# Substitutions in a Minibinder Against a Nucleotidyltransferase

The target was a nucleotidyltransferase from Gammaproteobacteria.

Target sequence: MPEQQLSVDVLRKALASLKKAVAKHKDEYVRDAAIRRFEYAYELTYQRLKYCLVQDEGIAQVRRLSRKDLIRLAAEKGLIENAAAWFDYHAARNEAYEHNDETAERIYLIAARFLPDANLLLAELERRNAKPG

Starting minibinder: SEELLRRIRSLESRPVEIELRQLAIGMAQAAAPGGRLGESDDEDDPEDEEELLRLMEELIRTERALREARARAA

Here is the predicted structure of the unmutated complex.
């Protein structure tokens, strides 16, 4: 299914882009780029989690879920390993538009920790796309 | 048949369009201006959440239709 492969390709590129920012020598501009790339990548992962849960559980079940409940269900289904960590990613995404250095520094660290967890999800999505059976 | 191929072509752009709309809504929620703090992460705008789910439903329906049309054309 090329549509789902395209979505996984977009996520892969977004995570590679975030990795490049986190790997560079940090300054104010690199930090801000990492935060923006984290916001984008997080939103892509959330959309993929919702997609997988609708496929597995049906739209009616997913419609009743808050974002936090959706993340809990994703962990129960084995799509992600640690719901509490993903609550932190969600909170960081919501705070990313606050313009102060203390918040930006905290979000930068969260973005760096998000990478390995997001890459685990990416690997699971690639597994689902590569083999229908 | 020619009708089947036209159906496939009309469907092929829809998943990308739908996913881009979902992304646009999600990113706009995160970027909401006017001094709104991102602290209310559990109470996204209900109208936006319903539109996101409607788009998800359309996406899945479209992907199924495309998959079925391609299987018939094979």
């Amino acid at each position: 299914m090329p549509e789902q492969q395209l979505s996984v390709d977009v996520l892969r590129k977004a995570l590679a882009s975030l990795k490049k920012a986190v790997a560079k020598h940090k300054d104010e501009y690199v930090r801000d780029a990492a935060i923006r790339r984290f916001e984008y990548a997080y939103e892509l992962t959330y959309q993929r989690l919702k997609y997988c849960l609708v496929q597995d559980e049906g739209i009616a079940q997913v419609r009743r879920l808050s974002r936090k409940d959706l993340i809990r269900l994703a962990a129960e289904k084995g799509l992600i390993e640690n719901a509490a960590a993903w609550f932190d990613y969600h909170a960081a995404r919501n705070e990313a538009y606050e313009h102060n250095d203390e918040t930006a520094e905290r979000i930068y660290l969260i973005a760096a920790r998000f990478l390995p967890d997001a890459n685990l999800l990416l690997a699971e999505l690639e597994r689902r796309n590569a083999k229908p059976g | 048949s020619e009708e089947l191929l036209r159906r496939i072509r009309s469907l092929e752009s829809r998943p990308v369009e739908i996913e881009l709309r979902q992304l646009a809504i999600g990113m706009a929620q995160a970027a909401a201006p006017g001094g709104r703090l991102g602290e209310s992460d559990d109470e996204d705008d209900p109208e936006d959440e319903e539109e996101l789910l409607r788009l998800m439903e359309e996406l899945i329906r479209t992907e199924r239709a495309l998959r079925e049309a391609r299987a018939r054309a094979a």

All structures and changes in binding described here were predicted by computer, not measured in the laboratory.

## 1. Glu68→Ala

The first round replaced Glu68, which lay in the binder's second helix without a lasting target contact, with alanine. The modelled interaction was essentially unchanged, and the starting design remained the running best. Alanine also made no contact, suggesting that this position contributed little to recognition.

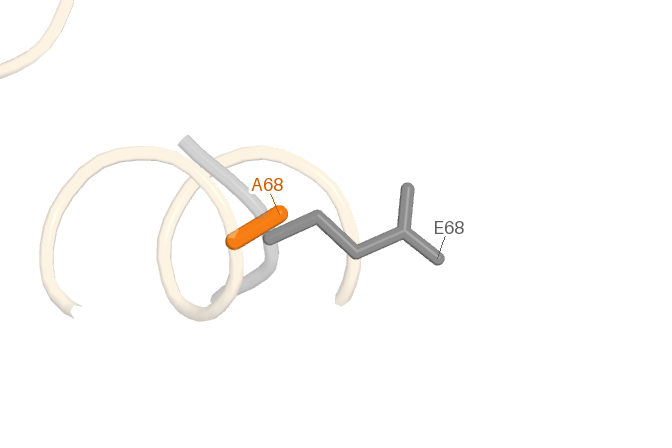
Glu68→Ala, with the old side chain gray and the new one orange; target residues, blue in close-ups, are too distant to appear here. The close-ups each come from a single predicted structure, whose polar contacts are dashed; the discussion ignores those that don't recur across predictions.

## 2. Val16→Ile

Val16, in the binder's first helix, grazed target Leu6 and was changed to isoleucine. Predicted binding stayed level, and valine was retained. The longer side chain did rest against target Leu6, but one extra carbon apparently added too little hydrophobic contact to matter.

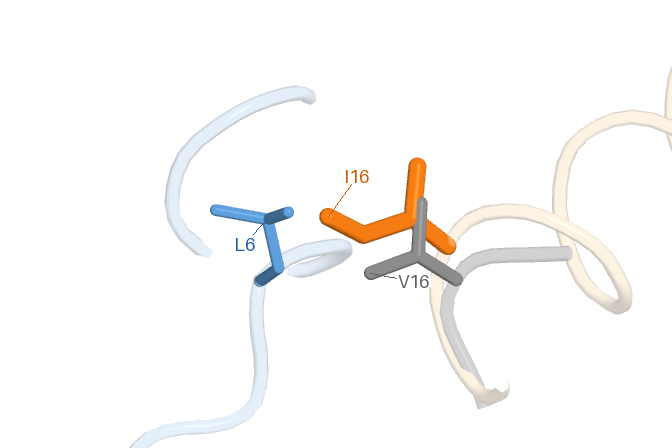
Val16→Ile beside target Leu6.

## 3. Asp44→Tyr

In the binder's loop, tyrosine replaced Asp44, which had formed a salt bridge with target Arg67. By the model, the variant was about as likely to bind, and it was not kept. Tyrosine lay against Arg67, while binder Asp41 took over the salt bridge, perhaps compensating for the missing carboxylate.

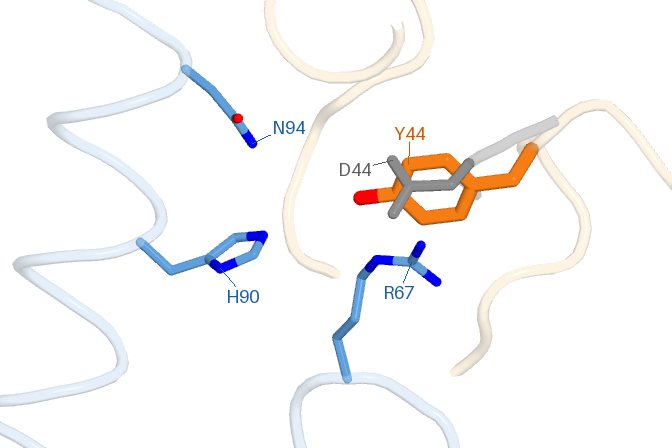
Asp44→Tyr with target Arg67, His90 and Asn94.

## 4. Glu19→Ala

Glu19→Ala shortened a residue of the binder's first helix that hydrogen-bonded to target Ser7 and paired with target Arg48. The modelled interaction held steady, so the running best stood. Alanine only brushed target Leu44, but binder Pro15 and Val16 settled against target Leu6 and Val10, respectively. This nonpolar contact may have offset the lost polar bonds.

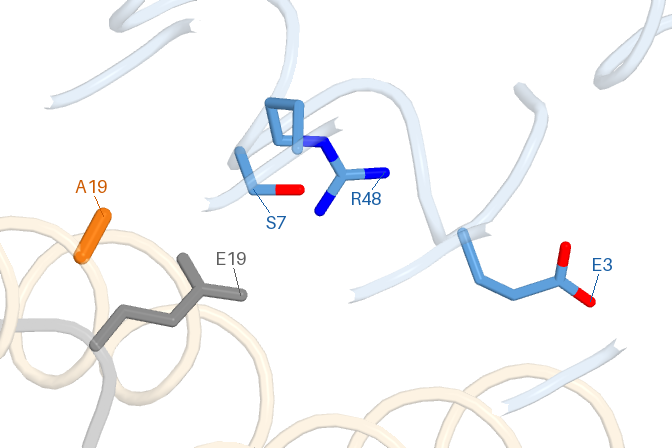
Glu19→Ala with target Glu3, Ser7 and Arg48.

## 5. Leu37→Ile

Binder Leu37, a loop residue with no consistent partner on the target, became isoleucine. This made no appreciable difference to predicted binding and was not carried forward. Isoleucine likewise found no partner, so moving the side chain's branch point probably had little to affect.

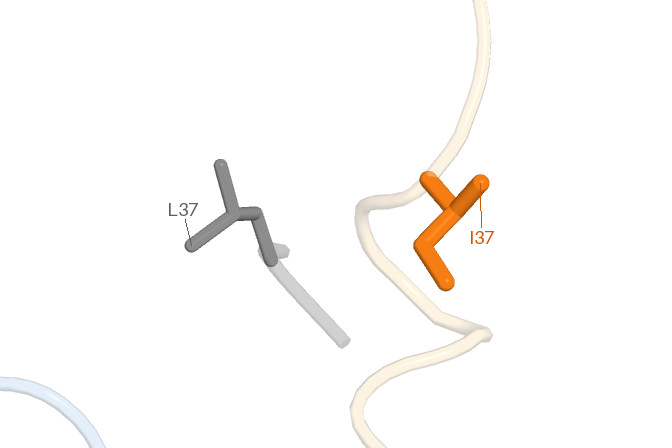
Leu37→Ile, with the old binder superimposed on the new pose and no target residue near enough to draw.

## 6. Leu52→Asp

Aspartate took the place of Leu52, which lightly touched target Lys50 from the binder's second helix. The model found binding about equally likely, and leucine stayed. The aspartate formed a salt bridge with Lys50, but the cost of drawing both charges out of water may have cancelled their attraction.

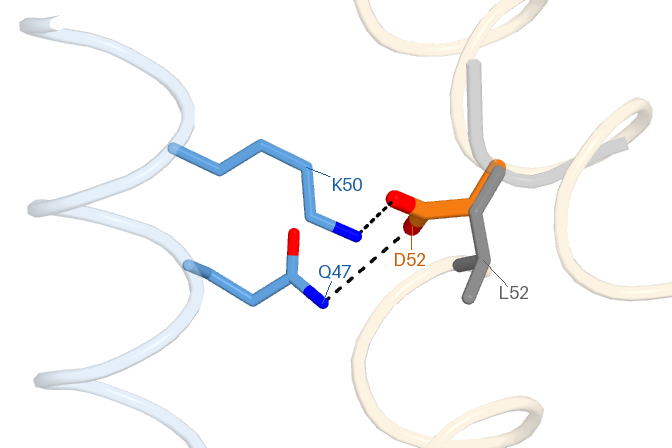
Leu52→Asp with target Gln47 and Lys50.

## 7. Gly38→Leu, Glu50→Trp and Leu59→Phe

This round combined Gly38→Leu in the binder's loop with Glu50→Trp and Leu59→Phe in its second helix. The glycine had no stable contact, the glutamate paired with target Arg63, and the leucine leaned on target Tyr51. The modelled interaction became far weaker, and the set was discarded.

The binder could no longer be placed reliably, so new contacts could not be assigned. Loss of the salt bridge and crowding by two aromatic rings were plausible causes, but no single substitution could be blamed.

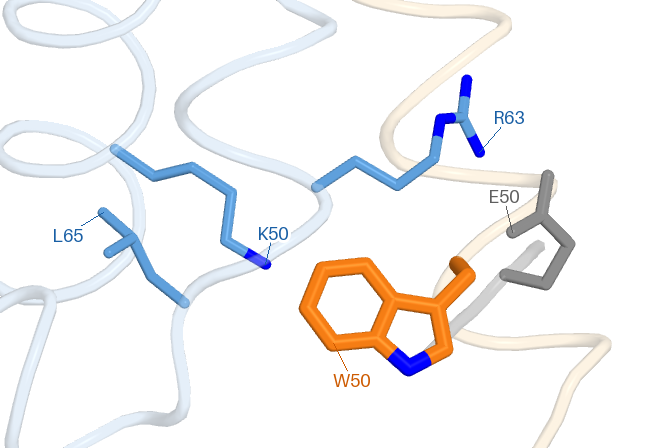
Glu50→Trp, with the variant overlaid on the earlier pose near target Lys50, Arg63 and Leu65.

## 8. Leu23→Arg, Glu50→Asp and Leu53→Pro

The binder received Leu23→Arg, Glu50→Asp and Leu53→Pro together. Leu23, in its first helix, had nestled against target Tyr40, Glu43 and Leu44. In its second helix, Glu50 had paired with target Arg63, and Leu53 had covered target Ile59 and Arg63. By the model, this variant was much less likely to bind, and it was dropped.

No trustworthy arrangement emerged. Arginine brought charge to a largely nonpolar patch, aspartate shortened the acid's reach, and proline removed a backbone hydrogen-bond donor from a helix. Any of these could have contributed.

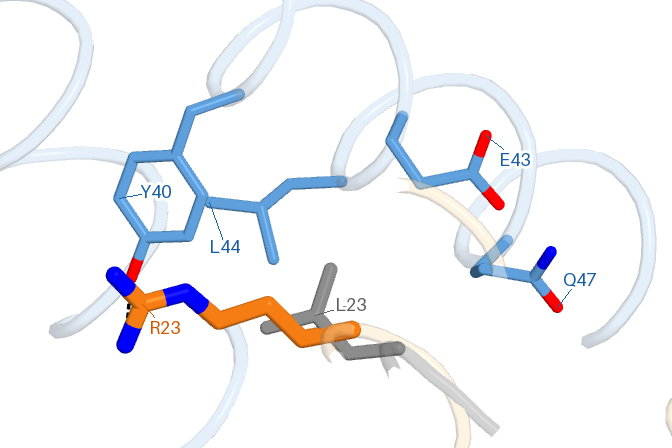
Leu23→Arg with target Tyr40, Glu43, Leu44 and Gln47.

## 9. Glu63→Met

Methionine replaced Glu63 of the binder's second helix, which touched target Glu3 and Tyr51 and hydrogen-bonded to the tyrosine. Predicted binding weakened sharply, and glutamate was retained. The model gave no dependable placement for the variant. Methionine has a similar reach but accepts hydrogen bonds poorly, so the bond to target Tyr51 was probably an important anchor.

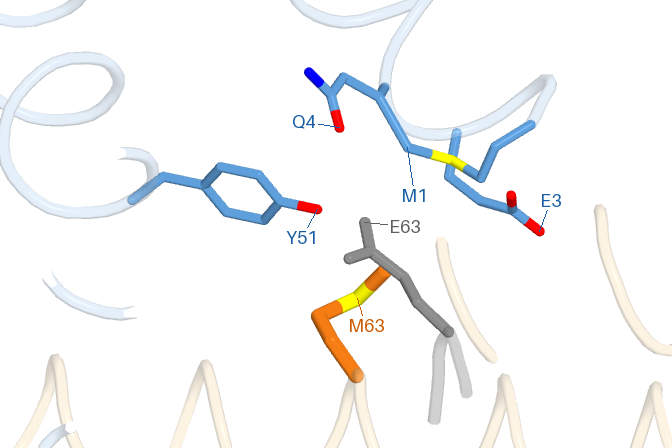
Glu63→Met, with the variant overlaid on the earlier pose near target Met1, Glu3, Gln4 and Tyr51.

## 10. Gly38→Gln

Binder Gly38, which had no regular contact with the target, was changed to glutamine. The modelled interaction was much as before, leaving the running best in place. Glutamine made no lasting contact either. The loop's tolerance of a side chain here hinted that the loss in round 7 came from the helical substitutions, although leucine was never tested alone.

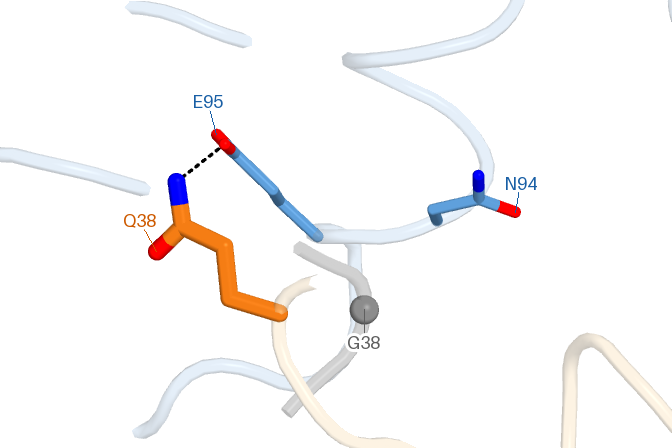
Gly38→Gln with target Asn94 and Glu95.

## 11. Leu23→Tyr

Binder Leu23, seated against target Tyr40, Glu43 and Leu44, was replaced with tyrosine. Binding became far less likely by the model, and the substitution was rejected. The variant's position on the target was too uncertain to reveal contacts. A preference for a compact, nonpolar side chain would explain this result and would also fit round 8, which placed arginine here.

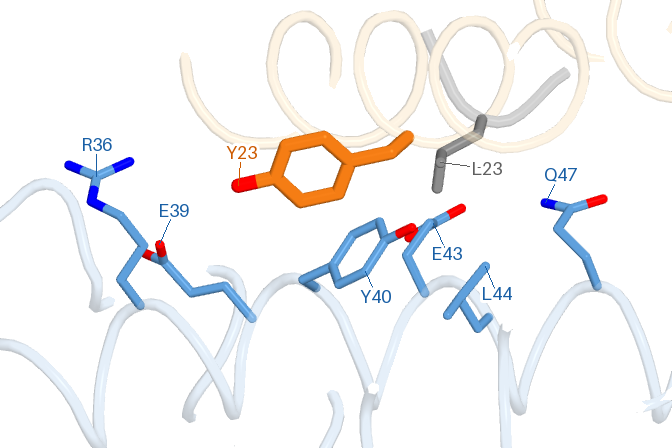
Leu23→Tyr among target Arg36, Glu39, Tyr40, Glu43, Leu44 and Gln47.

## 12. Gln22→Met

Gln22, whose backbone in the binder's first helix hydrogen-bonded to target Gln47, became methionine. The modelled interaction grew stronger, and this variant became the running best.

The backbone bond survived while the binder shifted on the target. Binder Glu19 and Leu20 came to rest on target Leu6, and Glu19 gained a bond to the backbone of target Ser7 while losing its salt bridge to target Arg48. Binder Leu23 left target Tyr40 and Glu43. The flexible, nonpolar methionine may have helped by letting the helix seat differently.

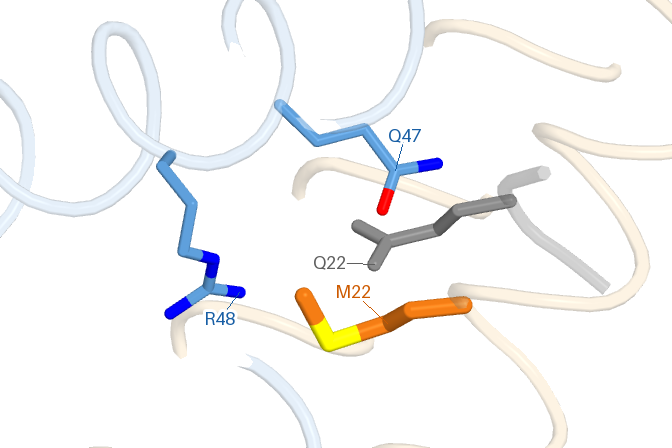
Gln22→Met with target Gln47 and Arg48.

## 13. Glu43→Tyr

On the design carrying Met22, tyrosine replaced the binder's own Glu43, a loop residue without a settled contact. The result was more likely to bind, by the model, and took over as the running best.

The tyrosine lay against target Leu65 and Ser66. Nearby, binder Asp42 formed a backbone-to-backbone hydrogen bond with target Arg67, binder Asp44 paired with target Lys50, and binder Glu49 bonded to the backbone of target Arg64. The ring plausibly steadied one loop against the other, aligning its polar neighbours.

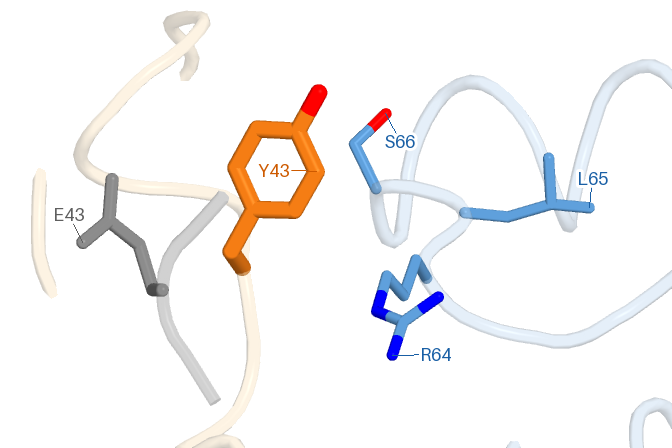
Glu43→Tyr, with the old binder superimposed on the new pose near target Arg64, Leu65 and Ser66.

## 14. Asp41→Pro

Proline was introduced at binder Asp41, a loop residue that by now had no persistent target contact. Predicted binding scarcely moved, and the substitution was left behind. Proline only skimmed target His90 and Asn94; the loop seemed to accept its rigidity without profiting from it.

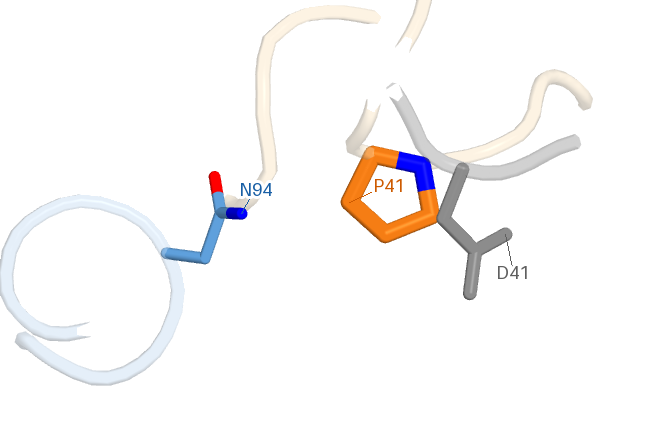
Asp41→Pro beside target Asn94.

## 15. Gly26→Ala, Tyr43→Glu and Glu49→Gln

This round joined Gly26→Ala in the binder's first helix, Tyr43→Glu in its loop and Glu49→Gln in its second helix. The glycine had grazed target Glu43 and Gln47, and the tyrosine had covered target Leu65 and Ser66. Binder Glu49 had engaged target Lys50 and the backbone of target Arg64. The modelled interaction remained comparable, and none of the three was adopted.

The restored glutamate found no partner, and the glutamine made only glancing contacts. The alanine brushed target Glu43, Leu44 and Gln47, while binder Gln29 gained contact with target Glu43. Gains around the alanine might have balanced the losses, but the contacts did not clearly explain why removing the tyrosine cost so little.

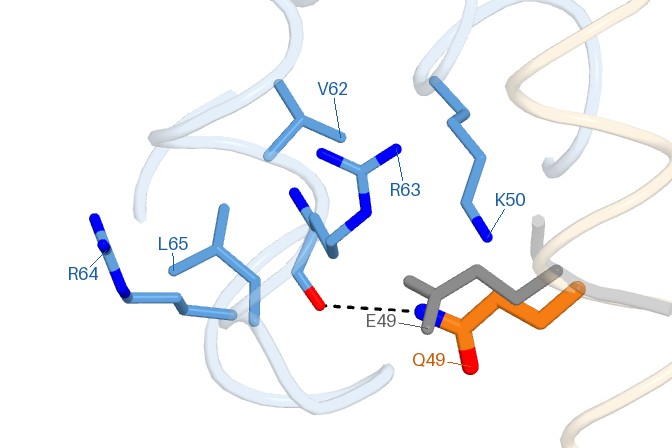
Glu49→Gln with target Lys50, Val62, Arg63, Arg64 and Leu65.

## 16. Leu52→Tyr

Binder Leu52, now resting on target Gln47, was exchanged for tyrosine. The modelled interaction weakened, so leucine was kept.

Tyrosine hydrogen-bonded to target Gln47 and pressed against target Lys50, but the binder moved. Its Glu19 lost contact with target Gln5 and Leu6 and turned to target Gln47 and Arg48. Since the smaller aspartate had been tolerated at position 52 in the starting design, the ring's bulk may have displaced the binder from a better seat.

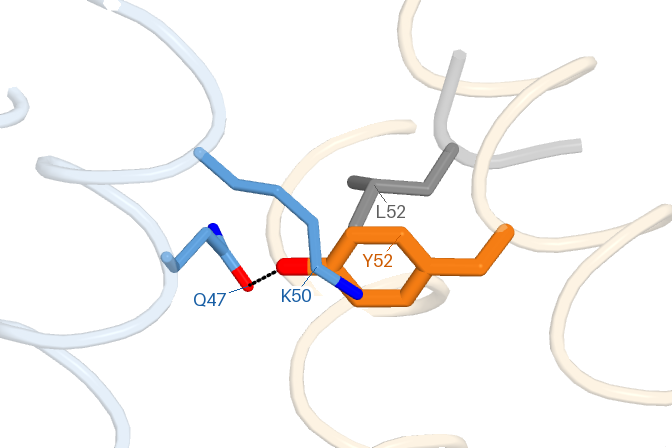
Leu52→Tyr with target Gln47 and Lys50.

## 17. Arg61→Glu

Arg61→Glu reversed a charge in the binder's second helix, at a position with no sustained target contact. By the model, the likelihood of binding was about the same, and arginine remained. Glutamate also stayed clear of the target, which probably explained the indifference to charge.

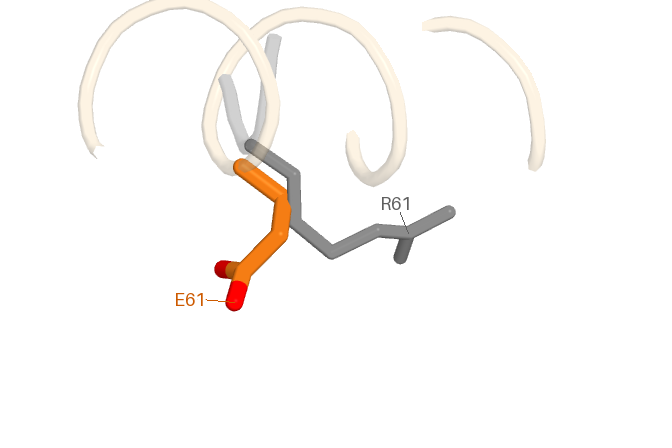
Arg61→Glu, with no target residue close enough to show.

## 18. Pro15→Lys, Gly26→Ala and Gly34→Pro

Pro15→Lys and Gly26→Ala in the binder's first helix accompanied Gly34→Pro in its loop. Pro15 no longer had a steady partner, Gly26 grazed target Glu43 and Gln47, and Gly34 lightly touched target Arg93, Asn94 and Tyr97. The modelled interaction strengthened, and all three entered the running best.

Lysine formed a salt bridge with target Glu3 and a hydrogen bond to the backbone of target Gln4. Its charge may also have eased the close approach of binder Glu63 to target Glu3. The new proline fitted against target Asn94 and Tyr97, possibly stiffening the loop. Alanine made only faint contacts, though binder Gln29 again met target Glu43, as in round 15. The gain could not be assigned to any one substitution.

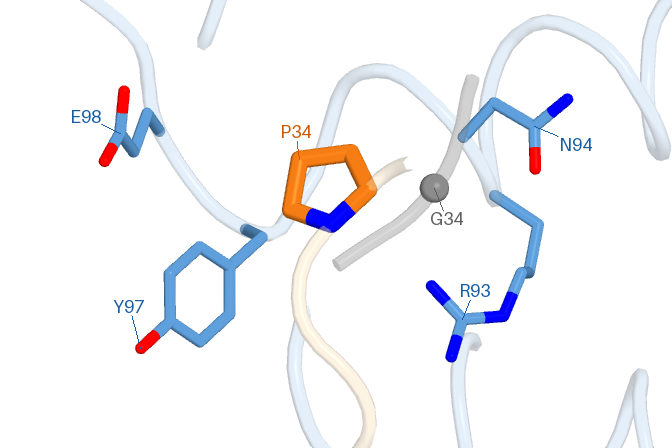
Gly34→Pro with target Arg93, Asn94, Tyr97 and Glu98.

## 19. Glu57→Trp

Tryptophan replaced Glu57, which lay against target Ile59 from the binder's second helix. Predicted binding was little altered, and the running best was retained. Tryptophan touched the same isoleucine while binder Leu53 lost contact with it, suggesting that one hydrophobic contact had merely replaced another.

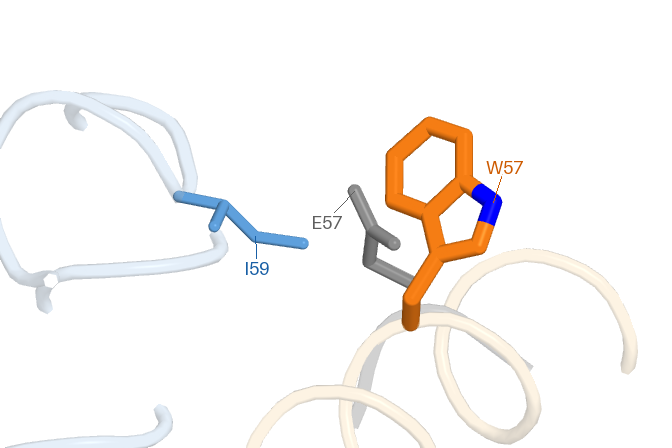
Glu57→Trp beside target Ile59.

## The final design and the target's preferences

The best design overall came from round 18 and carried Pro15→Lys, Gln22→Met, Gly26→Ala, Gly34→Pro and Glu43→Tyr. Its modelled interaction was far stronger than that of the starting design, and its interface was predicted with confidence.

Final minibinder: SEELLRRIRSLESRKVEIELRMLAIAMAQAAAPPGRLGESDDYDDPEDEEELLRLMEELIRTERALREARARAA

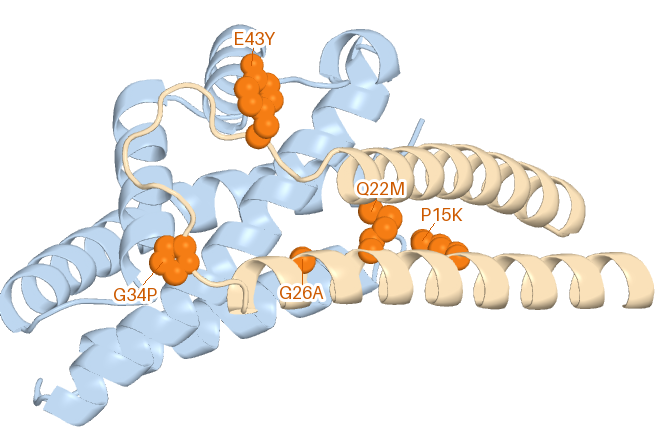
The final complex, with the target pale blue, the binder pale orange and the side chains that differ from the start as orange spheres.

The predictions favored two helices with largely nonpolar contact faces, flanked by polar anchors. In the binder's first helix, Leu20, Leu23 and Met27 covered target Leu6, Val10 and Tyr40, respectively, and methionine was preferred to glutamine at position 22, beside target Gln47. In the second, Leu53, Met56, Leu59 and Ile60 covered the patch around target Tyr51, Val54 and Ile59. Binder position 63 appeared to need a hydrogen-bond acceptor for target Tyr51.

In the binder's loop, the predictions favored tyrosine at position 43, against target Leu65 and Ser66. The neighbouring binder acids Asp44, Glu49 and Glu50 complemented the basic patch of target Lys50, Arg63 and Arg67, although some of these salt bridges seemed replaceable. Binder Lys15 near target Glu3, a small alanine at binder position 26 and binder Pro34 against target Tyr97 were favored as a group.

The predictions disfavored tyrosine at binder positions 23 and 52 and methionine at 63. They also went against combinations that crowded the second helix with aromatic rings, or that put proline into it alongside a charge at position 23. Substitutions that stayed clear of the target offered nothing, and an added local contact was not enough by itself: each predicted gain came with new contacts at several binder positions.